The target was a VapC family toxin of a type II toxin-antitoxin system from Brevundimonas sp.

Target (residues cited without a prefix): MSTIILDSNVLLWWMAGEDRLLRTGWIERIDTQPGMSLSVVSPWELWVRVGTGKLVLPPAFDRVLAEARFDLLPISVADGRRAGLLPLLHKDPFDRMIIAQALNRDATVVTGDKDFAQYGVRTILV

Starting antibody Fv (heavy chain H: and light chain L:, each numbered sequentially): VH: EVQLVESGGGLVQPGRSLRLSCAASGFFFFLLLMHWVRQVPGKGLEWVSGIDGDGNNKGYVKSVKGRFTISRDNAKNSLYLQMNSLRAEDTALYYCVKNPGFYVDEYPLYSWGQGTLVTVSS VL: DIQMTQSPSTLSASVGDRVTITCRASQSIDDNLAWYQQKPGKAPKFLIYKASNLERGTPSRFSGSGDGTEFSLTISSLQPDDFATYYCLETRSLPQTFGQGTKVEIK

Computed backbone of the complex, before any changes:
């Protein structure tokens, strides 16, 4: 069973019940199946977007994460090395870290970003 | 799937009060901005009121301000509209409406219930 | 408060026609405008956000344009499913304001 990592936007779509994710069946899978992982960089990225005015997140967001059954993936030294050495197809450090974490764990990333696959990471495009 | 089910509509005399409810499911209710929108039969749509996820910020259209109160109970996944001092012009089908998500100004009124009818007449 | 003026109020057209509906805002709302479709007895259906972006599932024959105070919705080749009432909504501020609606009827 491979590890499944949700990217930051998929997390938001799940919480909002968005049709784009509903139509893929992934809302039900996240609600009902254990073993979903989330990188610790995702809340960092999302709160940066709040700080720059791109998102509005209530403080209750942090409680959802604390009470959710996601396996939270810490950043390792090896994750840092791999993220830094990825080909320069993306400049976004948050995406590069998620990709590095997935590669180091032989994990699959659920994402709406078709460009993740360019790094050779397994993706489920939603 | 997002479901919004309104209730509490009915026939009521002018000057009386009515409370509408909306039961929400399929999303993390307490995180999202919620709205009431009404439609007079045979006429257009009117935004009535909105409330943010924690209930701290509320907005109203001018014609109902001071008479209507929007509220939410996040433990019960429920949105409410308390309508006091009802007038004939408040007669309408009232919809419960959810914002699409968390992105600023991207999807303002996304998911709609089927509405509950309020009729104010003598 | 921002006022929205939508025209025409009624539009008669045939299948295959190109139709255009306009909305005018009383002050600039940048691109903060949405379009909705409503059929009798049903809740409004969301079509377009930020003036020109099609919501997922909106047929490609729909397009939106404009910014500032002048906006339009165009249906390039009207289909039987498109006979409905259409509304614009300004989304810049609260209270939000709908246009009066445009009923698209079969000719």
């Amino acid at each position: 069973m491979s590890t499944i990592i949700l990217d930051s936007n998929v997390l938001l779509w799940w919480m909002a019940g968005e049709d784009r994710l509903l139509r893929t069946g992934w809302i039900e899978r996240i609600d009902t199946q254990p073993g979903m992982s989330l990188s610790v960089v995702s809340p960092w990225e999302l709160w940066v977007r709040v700080g720059t005015g791109k998102l509005v997140l209530p403080p209750a967001f942090d409680r959802v994460l604390a009470e959710a059954r996601f396996d939270l993936l810490p950043i390792s030294v090896a994750d840092g090395r791999r993220a830094g050495l990825l080909p320069l197809l993306h400049k976004d450090p948050f995406d590069r870290m998620i990709i590095a974490q997935a590669l180091n764990r032989d994990a699959t990333v659920v994402t709406g970003d078709k460009d993740f696959a360019q790094y050779g990471v397994r993706t489920i495009l939603v | 799937e997002v479901q919004l089910v309104e209730s509490g509509g009915g026939l009521v005399q002018p000057g009386r009060s009515l409370r509408l409810s909306c039961a929400a499911s399929g999303f993390f209710f307490f995180l999202l901005l919620m709205h009431w929108v009404r439609q007079v039969p045979g006429k257009g749509l009117e935004w009535v009121s909105g409330i943010d996820g924690d209930g701290n910020n509320k907005g109203y259209v001018k014609s109902v301000k001071g008479r209507f109160t929007i509220s939410r109970d996040n433990a019960k996944n429920s949105l409410y509209l308390q309508m006091n001092s009802l007038r004939a012009e408040d007669t309408a089908l009232y919809y419960c409406v959810k914002n699409p998500g968390f992105y600023v100004d991207e999807y303002p009124l996304y998911s709609w219930g089927q509405g509950t009818l309020v009729t104010v007449s003598s | 408060d921002i006022q929205m003026t939508q025209s025409p109020s009624t539009l008669s057209a045939s299948v295959g026609d190109r139709v255009t509906i306009t909305c005018r805002a009383s002050q600039s709302i940048d691109d903060n405008l949405a379009w909705y479709q409503q059929k009798p007895g049903k809740a409004p259906k969301f079509l377009i956000y930020k003036a020109s972006n099609l919501e997922r599932g909106t047929p490609s024959r729909f397009s939106g344009s404009g910014d500032g105070t002048e906006f339009s919705l165009t249906i390039s080749s009207l289909q039987p499913d498109d006979f409905a009432t259409y509304y614009c909504l300004e989304t810049r501020s609260l209270p939000q304001t709908f246009g009066q609606g445009t009923k698209v009827e079969i000719k």

All structures and binding effects described here were computed, and none was measured.

## Mutant 1: H:F27V

H:F27V was predicted to diminish binding. In the parent, H:Phe27 of CDR-H1 rested against the target's helical Ala16. The mutant could not be placed reliably on the target, perhaps because valine was too short to preserve that packing.

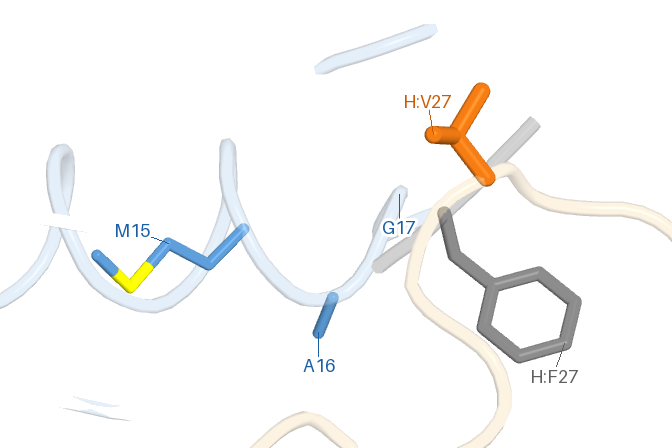
H:F27V beside Met15, Ala16 and Gly17, with the old side chain gray, the new one orange and target residues blue. These views use one predicted model apiece and draw its polar contacts as dashes; the description keeps to bonds found in a majority of the models.

## Mutant 2: H:F27Y, H:F30Y, H:V104T

Together, H:F27Y, H:F30Y and H:V104T came out behind in the prediction. H:Phe27 had met Ala16, H:Phe30 had covered Ala60 and Val64, and H:Val104 of CDR-H3 had lain along Gly53, Lys54 and Leu55, hydrogen-bonding backbone to backbone with Lys54. Each substitution added a hydroxyl, which is costly to bury unpaired, but no dependable complex emerged and none could be singled out.

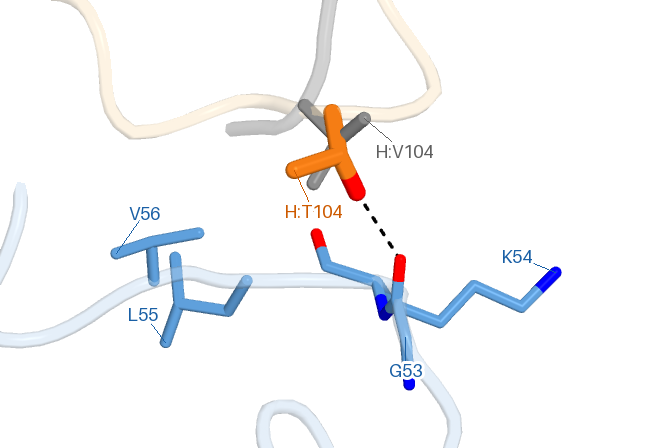
H:V104T near Gly53, Lys54, Leu55 and Val56.

## Mutant 3: H:F30W

H:F30W was predicted to be deleterious. Its binding mode was uncertain, though the larger indole may have fitted poorly where phenylalanine had lain against Ala60 and Val64.

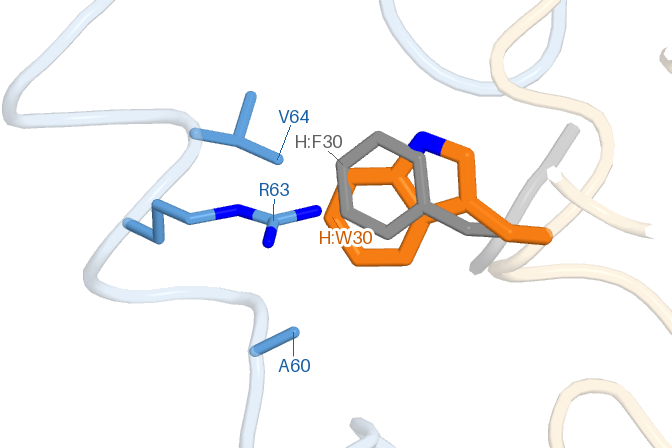
H:F30W near Ala60, Arg63 and Val64.

## Mutant 4: H:Y103R

The prediction put H:Y103R behind the parent. H:Tyr103 in CDR-H3 had hydrogen-bonded to Asn9 while contacting Leu12 and Leu55. Arginine gave no trustworthy placement; a flexible, charged side chain was probably a poor replacement for a ring against leucines.

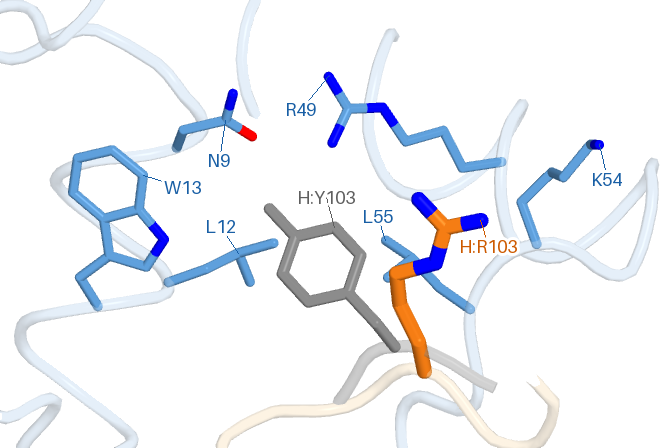
H:Y103R among Asn9, Leu12, Trp13, Arg49, Lys54 and Leu55.

## Mutant 5: H:Y110H

Binding was predicted to diminish with H:Y110H. H:Tyr110, also in CDR-H3, had leaned on Asp19 and hydrogen-bonded to it. The shorter histidine may have failed to reach, although the modelled complex was too uncertain to tell.

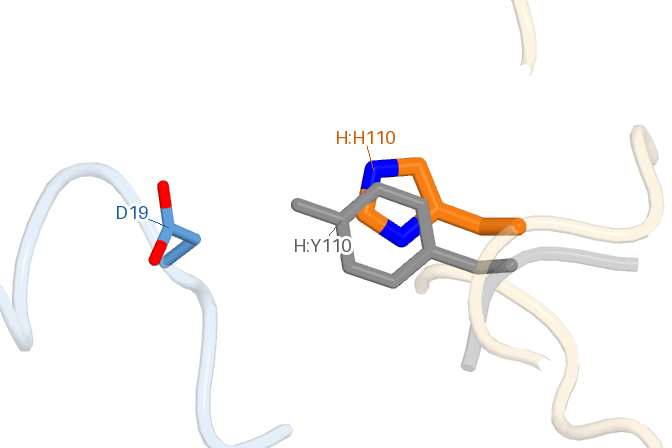
H:Y110H beside Asp19.

## Mutant 6: H:F28Y, H:Y103D, L:R56E

The combination of H:F28Y, H:Y103D and L:R56E was predicted to be deleterious. H:Phe28 had nestled against Trp14, Met15 and Val64, with a backbone hydrogen bond to Met15. Reversing the charge of L:Arg56 in CDR-L2 might have relieved repulsion from Arg23, but the mutant also made H:28 more polar and removed the ring at H:103. It had no reliable placement, and the effects could not be separated.

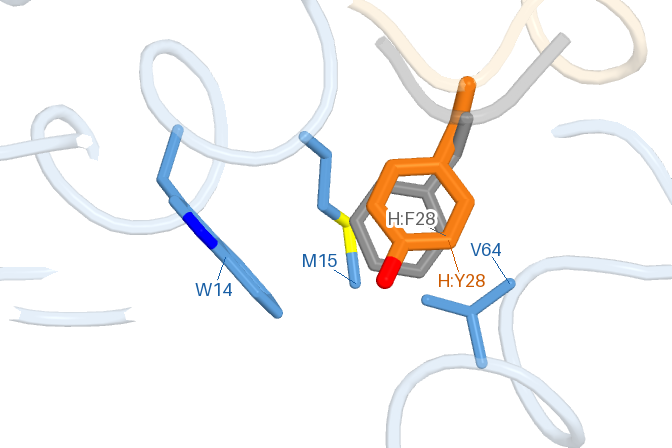
H:F28Y near Trp14, Met15 and Val64.

## Mutant 7: H:G101R

H:G101R came out behind in the prediction. H:Gly101 had only grazed Ala16 and Glu18. Arginine might have paired with the glutamate, yet no convincing complex formed, possibly because this part of CDR-H3 needed glycine's small size or flexibility.

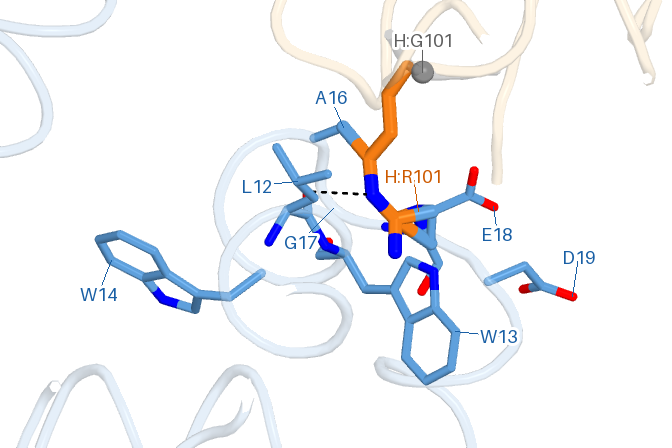
H:G101R near Leu12, Ala16, Glu18 and Asp19.

## Mutant 8: H:Y103S

H:Y103S was predicted to diminish binding and left the antibody's position unresolved. Serine retained a hydroxyl, but presumably could neither reach Asn9 nor cover Leu12 and Leu55.

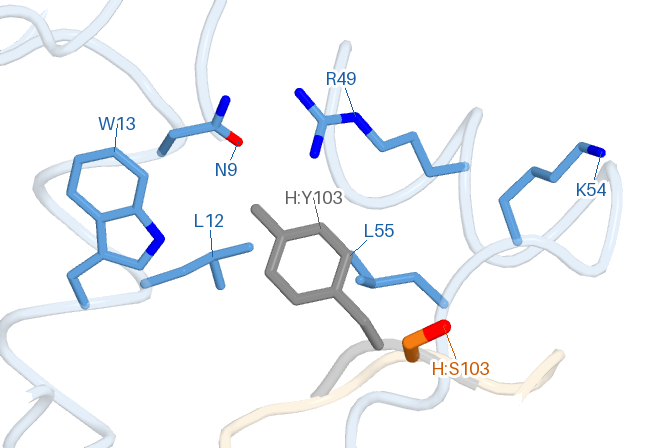
H:Y103S among Asn9, Leu12, Trp13 and Leu55.

## Mutant 9: H:F27I, H:G101M, H:Y103A

A mutant carrying H:F27I, H:G101M and H:Y103A fell behind in the prediction. It removed the rings facing Ala16 and the two leucines while adding bulk near Glu18. With no credible complex to inspect, any of these could have been responsible. The starting design remained the parent.

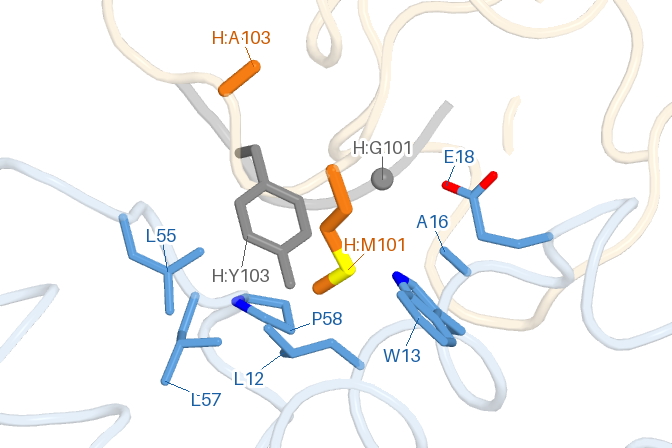
H:Y103A and H:G101M near Leu12, Ala16, Glu18 and Leu55.

## Mutant 10: H:F30E

H:F30E was predicted to boost binding greatly. Phenylalanine had offered only nonpolar contact with Ala60 and Val64. Glutamate gave up Ala60, kept Val64 and formed a salt bridge with Arg63 on the same helix. The site apparently rewarded a complementary charge more than aromatic bulk. This mutant became the parent.

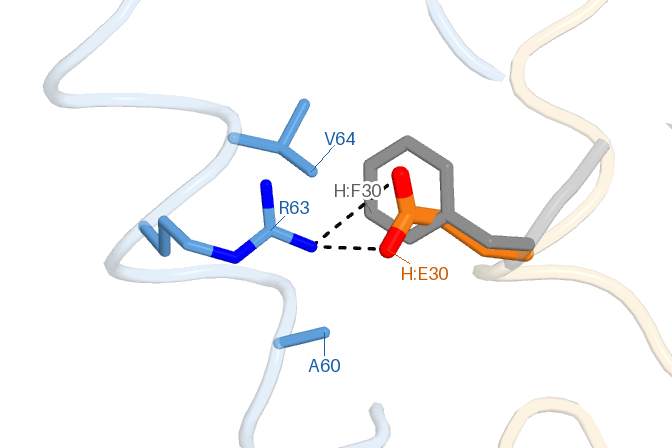
H:F30E with Ala60, Arg63 and Val64.

## Mutant 11: H:G26R, H:E30L, H:Y110T

Combining H:G26R, H:E30L and H:Y110T was predicted to be deleterious. Leucine regained Ala60 but lost the Arg63 salt bridge, a plausible contributor. H:Arg26 merely brushed Gly17, Leu22 and Ile27, and H:Thr110 lost what had become a faint contact with Asp19. Elsewhere, H:Phe102 traded Met15 and Ala16 for Pro58, and H:Gln3 hydrogen-bonded to the Gly17 backbone as H:Val2 left that residue.

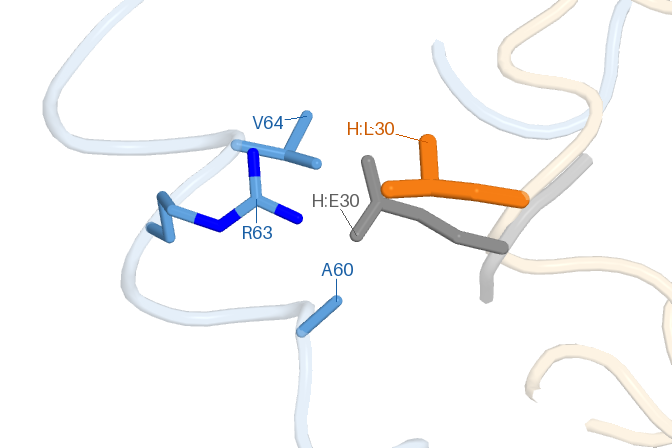
H:E30L with Ala60, Arg63 and Val64.

## Mutant 12: H:G26F, H:L31Y, H:L32F

H:G26F, H:L31Y and H:L32F together were predicted to diminish binding sharply. H:Leu31 had sat amid Met15, Pro58, Ala60, Phe61 and Val64, H:Leu32 had met Ala16, and H:Gly26 had skimmed Gly17. The mutant could not be positioned with confidence, suggesting that the added rings collectively overcrowded CDR-H1.

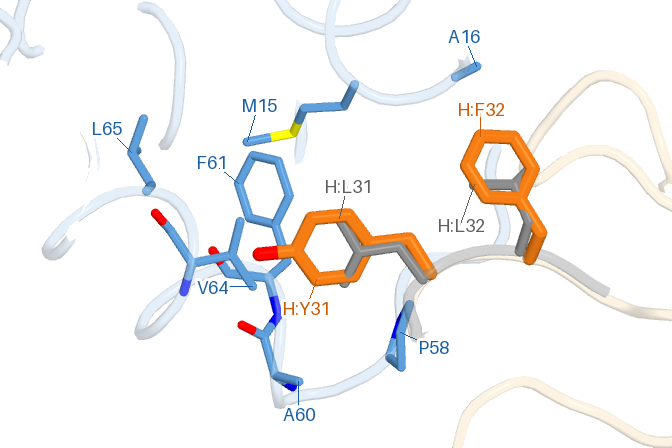
H:L31Y and H:L32F, laid onto the parent's pose, near Met15, Ala16, Pro58, Phe61 and Val64.

## Mutant 13: H:Y107Q

H:Y107Q was predicted to be beneficial. Neither tyrosine nor glutamine at this CDR-H3 position touched the target consistently, so the contacts did not explain the gain. The substitution was carried forward in the new parent.

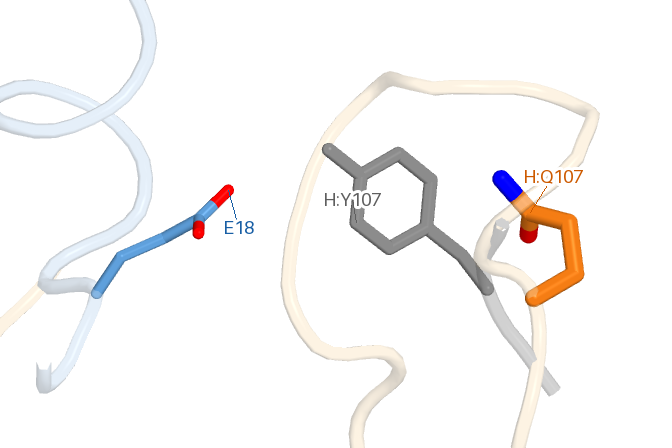
H:Y107Q near Glu18.

## Mutant 14: H:F102M

H:F102M came out far behind in the prediction. H:Phe102 had spanned Leu12, Met15, Ala16 and Leu57. Methionine preserved the leucine contacts and the backbone hydrogen bond with Val56, but lost Met15 and Ala16. Hydrophobicity alone seemed insufficient: a broad, rigid ring was probably needed to bridge the target's helix and loop.

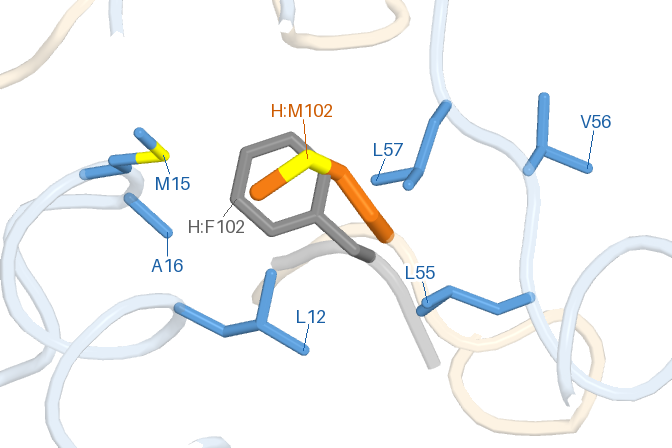
H:F102M among Leu12, Met15, Ala16, Val56 and Leu57.

## Mutant 15: H:G53A, H:P100K, H:Y103W

With H:G53A, H:P100K and H:Y103W, the design came out ahead in the prediction. In CDR-H2, the new methyl of H:Ala53 reached Pro58, where glycine had made no lasting contact. H:Pro100 had only brushed Ala16 and Glu18, whereas lysine lay against Glu18 and formed a salt bridge with it.

H:Trp103 kept the Asn9 hydrogen bond and the packing against Leu12 and Leu55. It gave up the tyrosine's hydrogen bond and packing with Trp13 but reached Arg49 and Lys54, while H:Phe102 gained Leu55. No substitution was tested alone, so the credit was shared, and all three passed into the new parent.

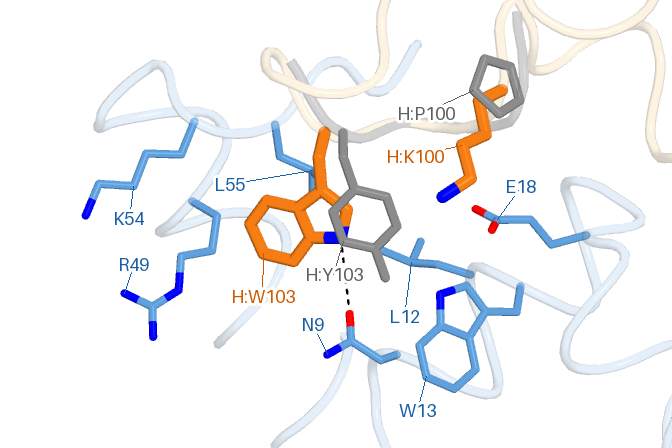
H:Y103W and H:P100K near Asn9, Leu12, Glu18, Arg49, Lys54 and Leu55.

## Mutant 16: H:A53P

H:A53P was predicted to be neutral. Proline contacted Pro58 just as alanine had, suggesting that either compact nonpolar residue would serve. The parent kept alanine.

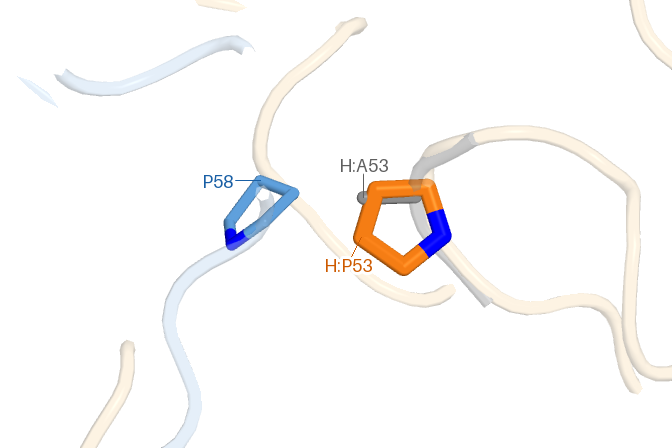
H:A53P beside Pro58.

## Mutant 17: H:G26I

The prediction for H:G26I was strongly deleterious. Isoleucine lost glycine's light touch on Gly17, and its neighbors shifted. H:Phe27 moved from Ala16 to Trp14 and Asp31, H:Phe28 lost its backbone hydrogen bond with Met15, and H:Val2 replaced H:Glu1 against Leu22. Glycine may have allowed a CDR-H1 backbone shape that larger residues disfavored, consistent with the mutants containing arginine or phenylalanine here.

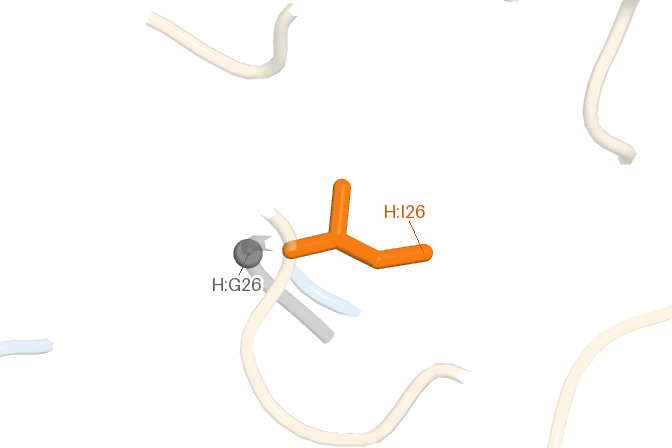
H:G26I, with no target residue close enough to be drawn.

## What the predictions favored

The best design was mutant 15, carrying H:F30E, H:G53A, H:P100K, H:Y103W and H:Y107Q. It had a confidently modelled interface and came out far ahead of the start in the prediction.

Its sequence: VH: EVQLVESGGGLVQPGRSLRLSCAASGFFFELLLMHWVRQVPGKGLEWVSGIDADGNNKGYVKSVKGRFTISRDNAKNSLYLQMNSLRAEDTALYYCVKNKGFWVDEQPLYSWGQGTLVTVSS VL: DIQMTQSPSTLSASVGDRVTITCRASQSIDDNLAWYQQKPGKAPKFLIYKASNLERGTPSRFSGSGDGTEFSLTISSLQPDDFATYYCLETRSLPQTFGQGTKVEIK

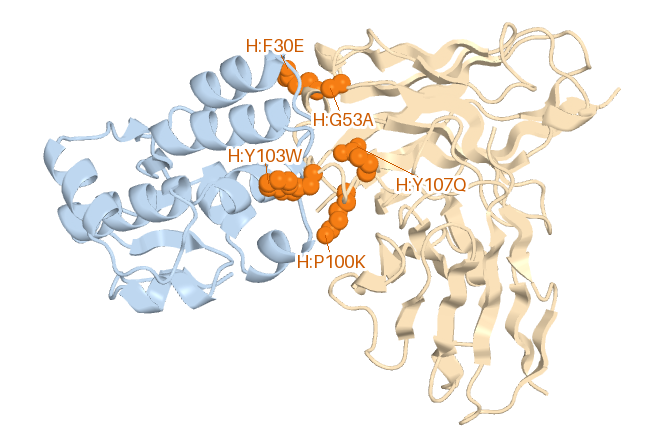
The whole final complex, with the target pale blue, the binder pale orange and the side chains that differ from the start as orange spheres.

The predictions favored a hydrophobic center supplied by the heavy chain. In CDR-H1, H:Phe27 covered Ala16, while H:Phe28 and H:Leu31 lay between Met15 and Val64. In CDR-H3, H:Phe102 bridged the Leu12 helix and Leu57 loop, and H:103 suited a large aromatic able to hydrogen-bond to Asn9. Backbone hydrogen bonds from H:28, H:102 and H:104 to Met15, Val56 and Lys54 secured both loops, and H:Lys98 bonded to the Ala16 backbone.

Around this center, the clearest preference was glutamate at H:30, facing Arg63. Lysine at H:100 opposite Glu18 and a compact residue at H:53 against Pro58 had support only as part of a combination. Tyrosine at H:110 supplied a hydrogen bond to Asp19, and glutamine at H:107 helped for no evident reason.

The predictions argued against replacing the glycines at H:26 and H:101 with bulky residues, removing the rings at H:27, H:102 or H:103, and crowding CDR-H1 with larger aromatics. Like charges remained between H:Glu106 and Glu18 and between L:Arg56 and Arg20, but no mutant tested relieving either on its own.